Biochemist: What kind of surface does this antibody Fv cover on its target, the AsnC/Lrp ligand binding domain-containing transcription regulator from the TACK group?

Structural biologist: A mostly helical patch, rich in acidic and basic side chains and bordered by loops and strands. The structures are computed, and every verdict on binding comes from assessing those modelled interfaces rather than from measurement.

Biochemist: The target sequence is: MPEALVAINVNVGKEDEVFNKLLEMPEVKEVFMVYGIYEIIALVEAPTMDQLRETITGKIRKVDGVKMTLTMVIVTRRVKNKG

The starting antibody, numbered sequentially along each chain, is: VH: EVQLVQSGAEVKKPGASVKVSCKASGYTITSYGIYWVRQAPGQGLEWIGEIDPDLNFVNFNEKFKSRATLTVDTSTSTAYLELSSLRSEDTAVYYCARDGKESYWGQGTLVTVSS VL: DIQMTQSPSSLSASVGDRVTITCKASQNISIYLAWFQQKPGKAPKGLIYSASSLESGVPSRFSGSGSGTDFTLTISSLQPEDFATYYCQQYRGIRYTFGQGTKVEIK

Computed backbone of the complex, before any changes:
Amino acid sequence: MPEALVAINVNVGKEDEVFNKLLEMPEVKEVFMVYGIYEIIALVEAPTMDQLRETITGKIRKVDGVKMTLTMVIVTRRVKNKG
Amino acid sequence: EVQLVQSGAEVKKPGASVKVSCKASGYTITSYGIYWVRQAPGQGLEWIGEIDPDLNFVNFNEKFKSRATLTVDTSTSTAYLELSSLRSEDTAVYYCARDGKESYWGQGTLVTVSS
Amino acid sequence: DIQMTQSPSSLSASVGDRVTITCKASQNISIYLAWFQQKPGKAPKGLIYSASSLESGVPSRFSGSGSGTDFTLTISSLQPEDFATYYCQQYRGIRYTFGQGTKVEIK
Repeated sequence: MPEALVAINVNVGKEDEVFNKLLEMPEVKEVFMVYGIYEIIALVEAPTMDQLRETITGKIRKVDGVKMTLTMVIVTRRVKNKG
Repeated sequence: EVQLVQSGAEVKKPGASVKVSCKASGYTITSYGIYWVRQAPGQGLEWIGEIDPDLNFVNFNEKFKSRATLTVDTSTSTAYLELSSLRSEDTAVYYCARDGKESYWGQGTLVTVSS
Repeated sequence: DIQMTQSPSSLSASVGDRVTITCKASQNISIYLAWFQQKPGKAPKGLIYSASSLESGVPSRFSGSGSGTDFTLTISSLQPEDFATYYCQQYRGIRYTFGQGTKVEIK
């Protein structure tokens, strides 16, 4: 399935609200609270690239408290086996 | 201040094409999708399609898919709608709008299609 | 495509009235619904996104509610500047659709 990492700036004081709203979205698989230029990273997945792009364009950008987004479409993902 | 300023009114004959521009200012045009809506005289709003230049994403109402083209020129911060094979029922005001929590709309462009 | 049906198609009301407009989706759209206001000769203006969130600068007398298929726009105390046509829009799918509009007229 197509996936993207979306870096998200939030309005001051909205970090927890945005984090929790993103977790409620079925297209969002993982959410990370981070330090840096952005406050949140979301792993987004959808059945098609069009649905992935629309989710970012029309849904994530309309979550209350979201200020700016940067999208990184995932080309390859590997999970290292850790015992 | 965010503004979307559209090109002027057009009069076209059936079978022609029209290209409406929508110049964005006050924000980075690649940060949001832009969609297009039309409104025939005395009628409601009809969604035509959307372009997101950051995501290389274009999508259309099926009604327009074969005749409509959406583009963005990022160097001039201008979005375009081109509609080909015009018919009299394409007479309408055409609007561009920024797709986001704060919706900003162009002033509208009247396209009149008459023989 | 997802059809949006508004009720009523028009209504007459007086300043100070509570006005309720409904919007019904042909399938579940979760909270992915917006409301717009349009006055004659003007571009639409956004009011509500995500079913219930007010756009910046929209008066608090406007409120939205609902999820799934049934949604409501309420104006708690109608003002003279609120006489306009109101449209709902779904953005659940990749192709957005508008309701047919509800005209709010002075009684």

What happens to a candidate with heavy-chain S31R and K101S plus light-chain Y32F and Y91W?

Structural biologist: It greatly underperforms its parent, the starting design, in silico. In the parent, heavy-chain S31 grazes the target, while heavy-chain K101 rests against target K62 and hydrogen-bonds to the backbone of target V66. Light-chain Y32 and Y91 both meet target K59. The candidate has no reliable placement, and no single substitution can be blamed.

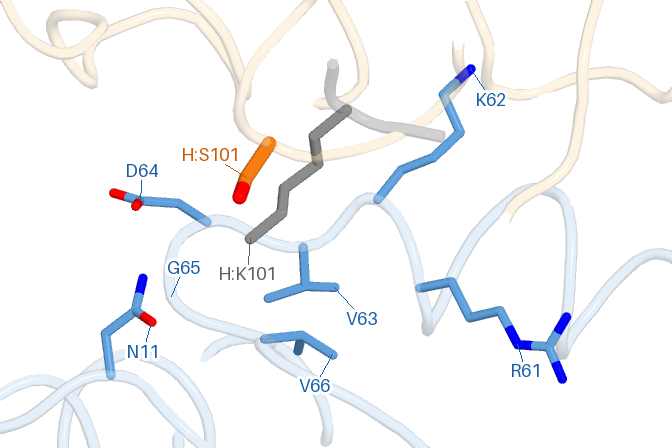
Heavy-chain K101S is shown with the old side chain gray, the new one orange and target residues, including K62, D64 and V66, blue. These views use one predicted model apiece and draw its polar contacts as dashes; the text follows the consensus of the predictions, so the two can differ.

Biochemist: What about heavy-chain L55T alone?

Structural biologist: That also underperforms by a wide margin. The CDR-H2 leucine lies against target R53, I56 and T71, and its backbone hydrogen-bonds to that arginine. Threonine is shorter and more polar, so it probably cannot fill the same space, though its contacts are too uncertain to describe.

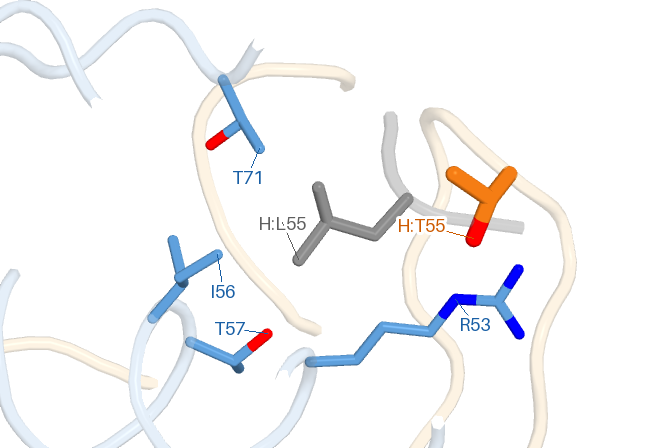
Heavy-chain L55T is laid onto the parent's pose beside target R53, I56, T57 and T71.

Biochemist: And heavy-chain D52Q, in the same loop?

Structural biologist: It underperforms in silico. The aspartate forms a salt bridge with target R61 and a hydrogen bond with target T57. The new arrangement is uncertain, but glutamine is longer and neutral, so losing the charge pairing is a plausible cause.

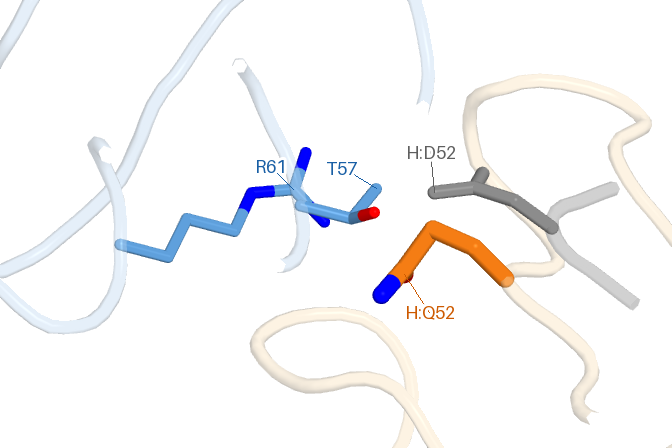
Heavy-chain D52Q appears with target T57 and R61.

Biochemist: How does heavy-chain G33K fare?

Structural biologist: It strongly outperforms in silico and becomes the parent. The CDR-H1 glycine hardly reaches the target, whereas lysine makes a salt bridge with target E54 and lies along target T57, hydrogen-bonding to it. Its neighbours adjust: heavy-chain L55 and F57 gain contact with that threonine, while heavy-chain D52 loses its hydrogen bond to it. A long, positive side chain seems to suit this gap beside an acid.

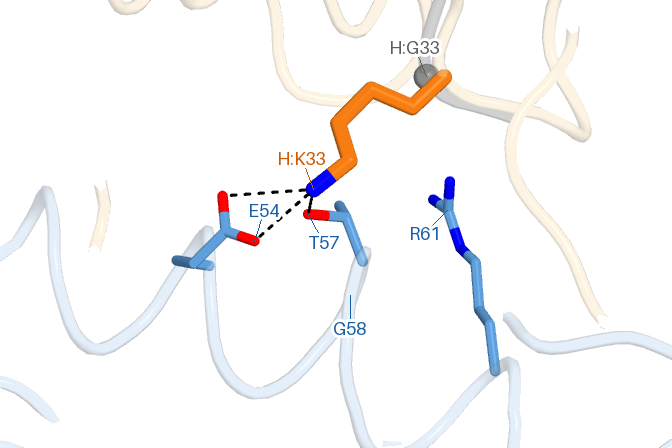
Heavy-chain G33K is drawn among target E54, T57, G58 and R61.

Biochemist: Suppose we combine heavy-chain D52S, D99S and K101S with light-chain Y96S.

Structural biologist: The candidate underperforms heavily, with no dependable binding geometry predicted. In the parent, heavy-chain D52 and D99 pair with target R61 and K62 respectively, heavy-chain K101 hydrogen-bonds to the target backbone, and light-chain Y96 to target E54. Serines probably lack the charge and reach to replace all of that.

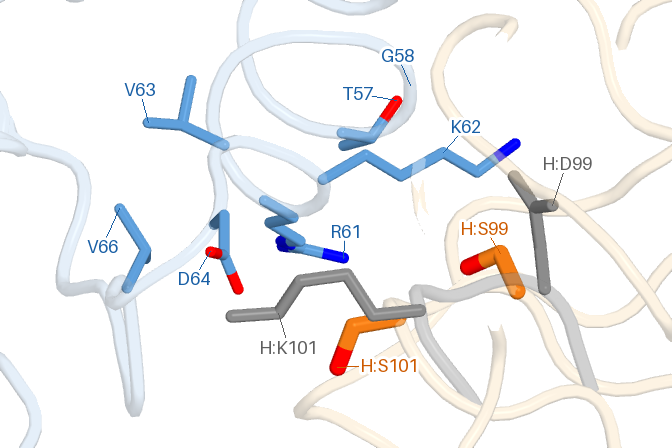
Heavy-chain K101S and D99S are overlaid on the parent's pose near target R61, K62, V63 and V66.

Biochemist: What does heavy-chain K101S do alongside light-chain Y49N?

Structural biologist: This pair outperforms the parent in silico, and both are carried forward. The CDR-H3 serine sits against target D64, giving up lysine's hydrogen bonds to the backbone of target V63 and V66. In the light-chain framework, asparagine keeps tyrosine's contact with target K62 but not its hydrogen bond to target D64. Meanwhile, light-chain Y32 gains a hydrogen bond to target E27. Smaller side chains may let the antibody settle differently, but the credit belongs to the pair.

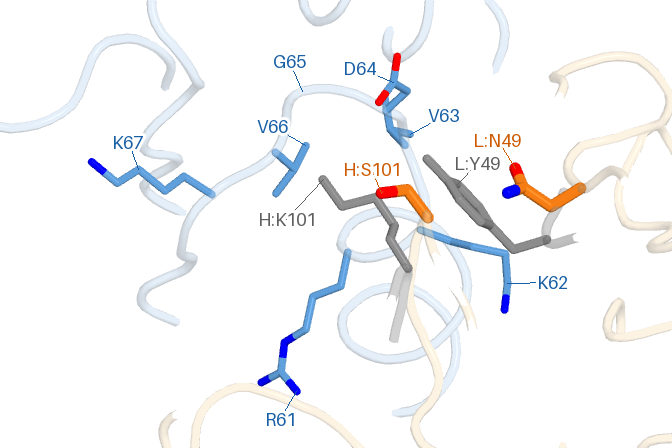
Heavy-chain K101S and light-chain Y49N are shown along target residues R61 to K67.

Biochemist: How does heavy-chain L55T behave in this parent?

Structural biologist: It underperforms here too. Leucine touches target R53, T57 and T71, while threonine holds no lasting contact, and the salt bridge from heavy-chain D54 to target R61 disappears. Leucine's nonpolar bulk may therefore also steady its neighbours in the loop.

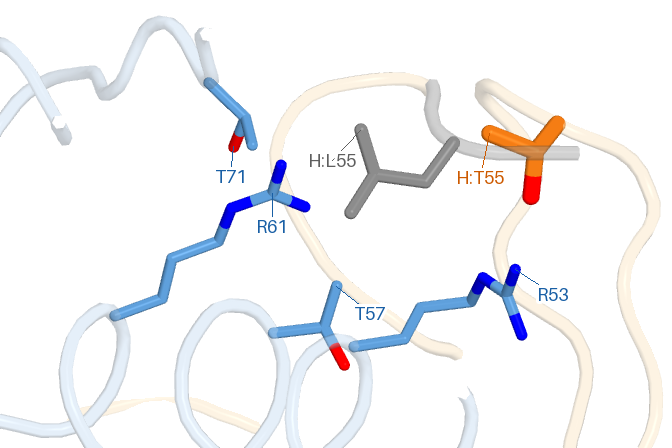
Heavy-chain L55T appears beside target R53, T57, R61 and T71.

Biochemist: And nearby heavy-chain P53K?

Structural biologist: In silico it underperforms badly. Neither proline nor lysine keeps a contact with the target, yet the antibody shifts and heavy-chain K33 loses its bonds to target E54 and T57. Proline restricts the backbone, so its role may be to shape CDR-H2.

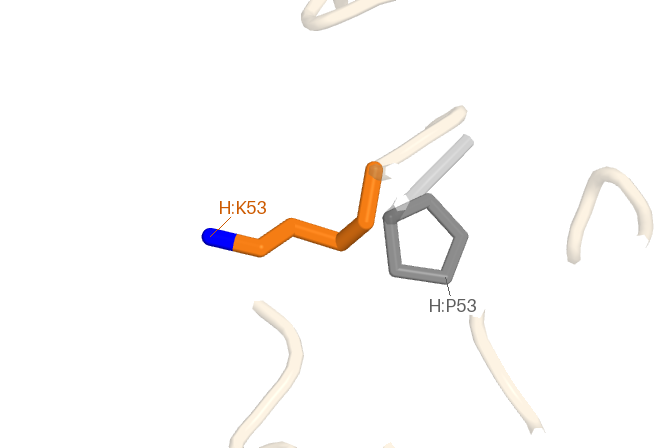
Heavy-chain P53K is shown with the parent laid onto the new pose and no target residue close enough to draw.

Biochemist: What comes of heavy-chain L55S and S101Q with light-chain G93L and Y96K?

Structural biologist: They greatly underperform, and the complex cannot be modelled with confidence. The heavy-chain leucine's packing and the light-chain tyrosine's hydrogen bond to target E54 are both at stake. Bulk is also added where heavy-chain S101 meets target D64 and light-chain G93 skims target Q51 and E54. Any of these changes could contribute.

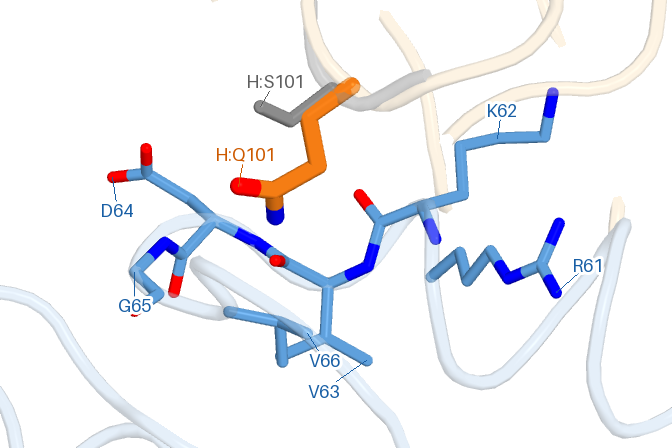
Heavy-chain S101Q is placed on the parent's pose beside target residues R61 to V66.

Biochemist: Take heavy-chain F57Y with light-chain N49Y, Y91H and I94G.

Structural biologist: That combination underperforms by a long way. Heavy-chain residue 57 keeps target R53 but loses T57, while light-chain residue 49 still meets target K62. In CDR-L3, histidine trades tyrosine's hold on target K59 and K62 for a hydrogen bond to the latter, and glycine abandons isoleucine's contacts with target D50, Q51 and E54. The antibody shifts and heavy-chain K33 loses its salt bridge, perhaps because less packing holds it in place.

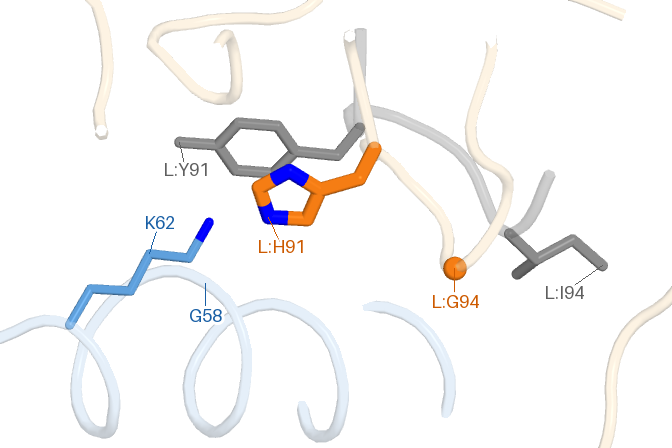
Light-chain Y91H and I94G are drawn with target G58 and K62, with the parent laid onto the new pose.

Biochemist: How about heavy-chain S31D and S101Y plus light-chain Y91L and I94Q?

Structural biologist: The set underperforms severely in silico. The parent's heavy-chain serines lie near target R61 and D64, its light-chain Y91 against target K59 and K62, and its light-chain I94 against target D50, Q51 and E54. Changing size and polarity at all these sites may spoil the fit, but there is no trustworthy structure to show how.

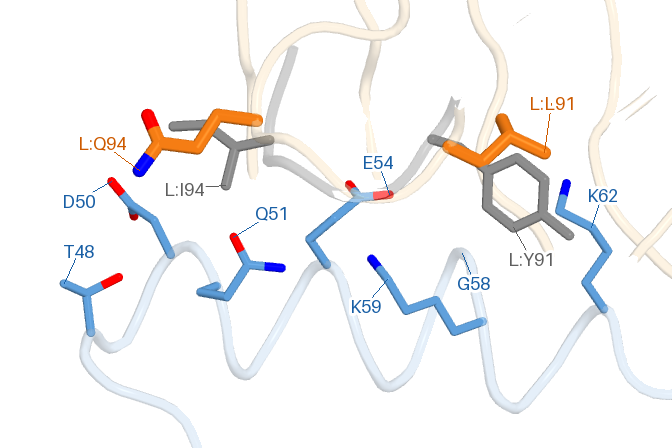
Light-chain I94Q and Y91L are overlaid on the parent's pose near target D50, Q51, E54, K59 and K62.

Biochemist: What does heavy-chain S101T do by itself?

Structural biologist: It underperforms the parent. Serine touches target D64, and threonine reaches target K62 and V63 as well, so the contacts alone do not explain the result. Its branched side chain may be awkward for this loop.

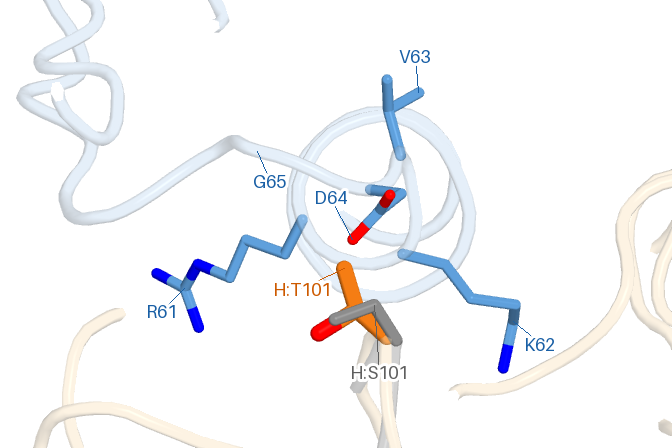
Heavy-chain S101T is shown with target K62, V63 and D64.

Biochemist: And light-chain S30D, I31M, I94L and R95T together?

Structural biologist: They outperform in silico, giving a new parent. In CDR-L1, where the old residues only brushed the target, aspartate now meets target P26, despite the like charge of target E27 nearby, and methionine reaches target E24. In CDR-L3, leucine covers target D50, Q51 and E54 as isoleucine did, and residue 95 has no stable target contact before or after. Heavy-chain L55 also regains target I56. Broader CDR-L1 coverage could explain the gain, though no substitution is isolated.

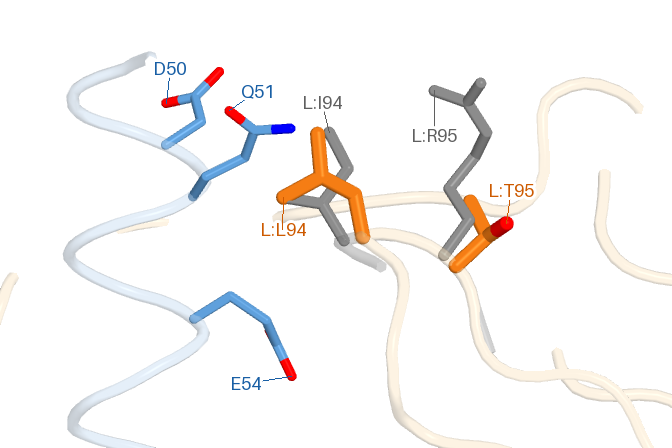
Light-chain I94L and R95T appear with target D50, Q51 and E54.

Biochemist: What is the effect of light-chain Y96H?

Structural biologist: The candidate underperforms. Histidine preserves the hydrogen bond to target E54 but loses tyrosine's close packing against it, suggesting that the larger ring matters as well as its polar tip.

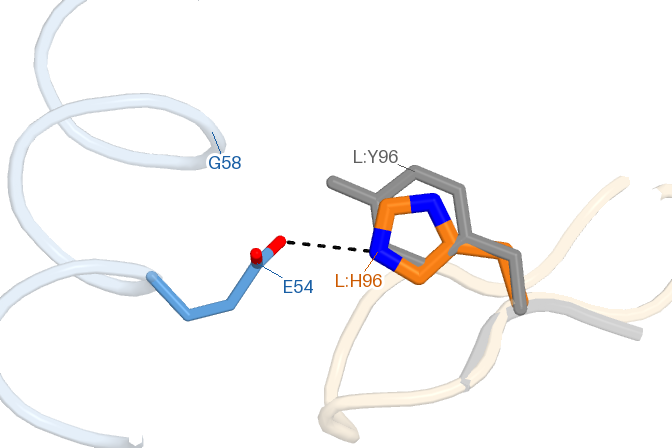
Light-chain Y96H is drawn beside target E54 and G58.

Biochemist: What if we make heavy-chain K33G, F57Y and S101K with light-chain M31I?

Structural biologist: It underperforms sharply in silico. Glycine forfeits the bonds to target E54 and T57, tyrosine loses phenylalanine's contact with target T57, and isoleucine no longer reaches target E24. The restored heavy-chain K101 touches target K62 and D64 and makes a backbone hydrogen bond with target R61, apparently without making up the difference.

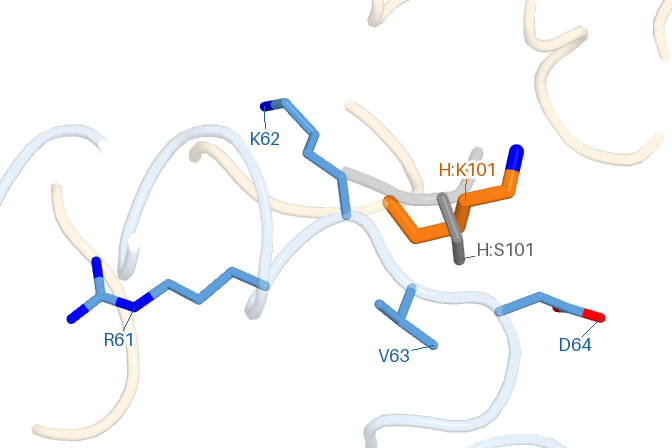
Heavy-chain S101K is shown with target R61, K62, V63 and D64.

Biochemist: And light-chain Y32H?

Structural biologist: On its own, it greatly underperforms. Tyrosine nestles against target M25, E27 and K59 and hydrogen-bonds to that glutamate. Histidine keeps none of this, the antibody moves, and heavy-chain S101 leaves target D64. The tyrosine's reach probably helps orient the whole Fv.

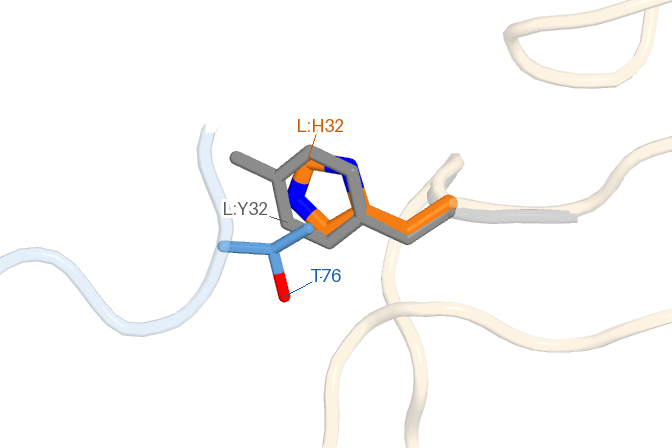
Light-chain Y32H appears with target T76, with the parent laid onto the new pose.

Biochemist: How do heavy-chain S31P and D99F fare with light-chain D30E and N49D?

Structural biologist: They underperform by a large margin, leaving the placement uncertain. Phenylalanine cannot reproduce the salt bridge from heavy-chain D99 to target K62, and proline may distort CDR-H1 near target R61. The light-chain substitutions alter residues touching target P26 and K62, so the causes cannot be separated.

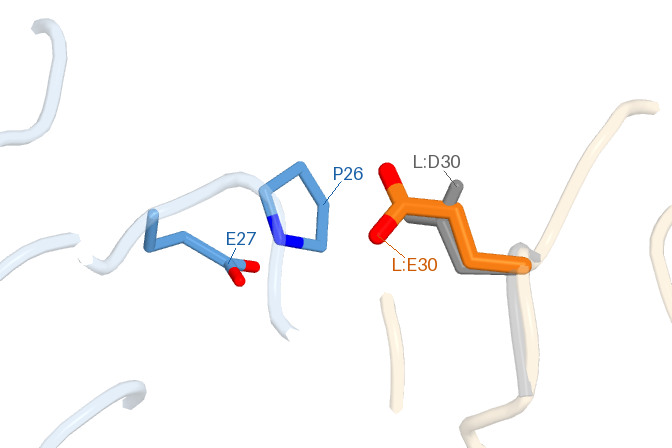
Light-chain D30E is laid onto the parent's pose beside target P26 and E27.

Biochemist: Which design is best overall?

Structural biologist: The one carrying heavy-chain G33K and K101S with light-chain S30D, I31M, Y49N, I94L and R95T. It far outperforms the start in silico, and its interface is predicted with confidence.

Its sequence is: VH: EVQLVQSGAEVKKPGASVKVSCKASGYTITSYKIYWVRQAPGQGLEWIGEIDPDLNFVNFNEKFKSRATLTVDTSTSTAYLELSSLRSEDTAVYYCARDGSESYWGQGTLVTVSS VL: DIQMTQSPSSLSASVGDRVTITCKASQNIDMYLAWFQQKPGKAPKGLINSASSLESGVPSRFSGSGSGTDFTLTISSLQPEDFATYYCQQYRGLTYTFGQGTKVEIK

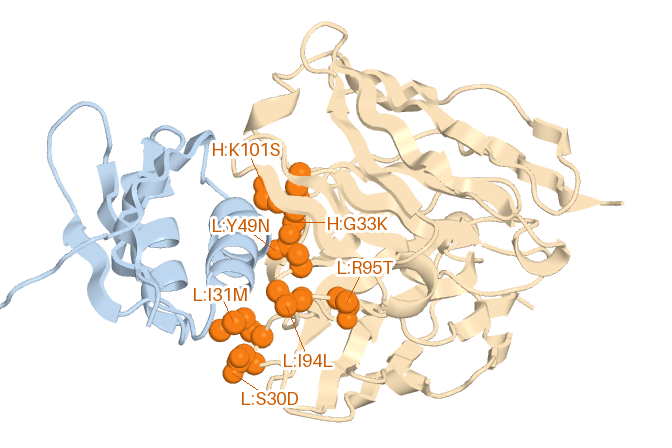
The whole final complex shows the target in pale blue and the binder in pale orange, with side chains that differ from the start as orange spheres.

Biochemist: So what does this target want from a binder?

Structural biologist: The predictions favor matched charges surrounded by close packing. Lysine at heavy-chain 33, facing target E54 and T57, is the clearest single gain. Aspartates at heavy-chain 52 and 54 pair with target R61, and one at heavy-chain 99 with target K62, though only the first is examined alone.

For packing, they favor leucine at heavy-chain 55 near target R53 and T71, and tyrosines at light-chain 32, against target E27 and K59, and light-chain 96, against target E54. Heavy-chain 101 does best as a small serine. Phenylalanine at heavy-chain 57 and light-chain D30, M31, N49, Y91 and L94 have support only from combined substitutions.

The models argue against shrinking heavy-chain L55, replacing light-chain Y32 or Y96 with histidine, removing the salt-bridging charges, or disturbing heavy-chain P53, which appears to matter even without a steady contact of its own.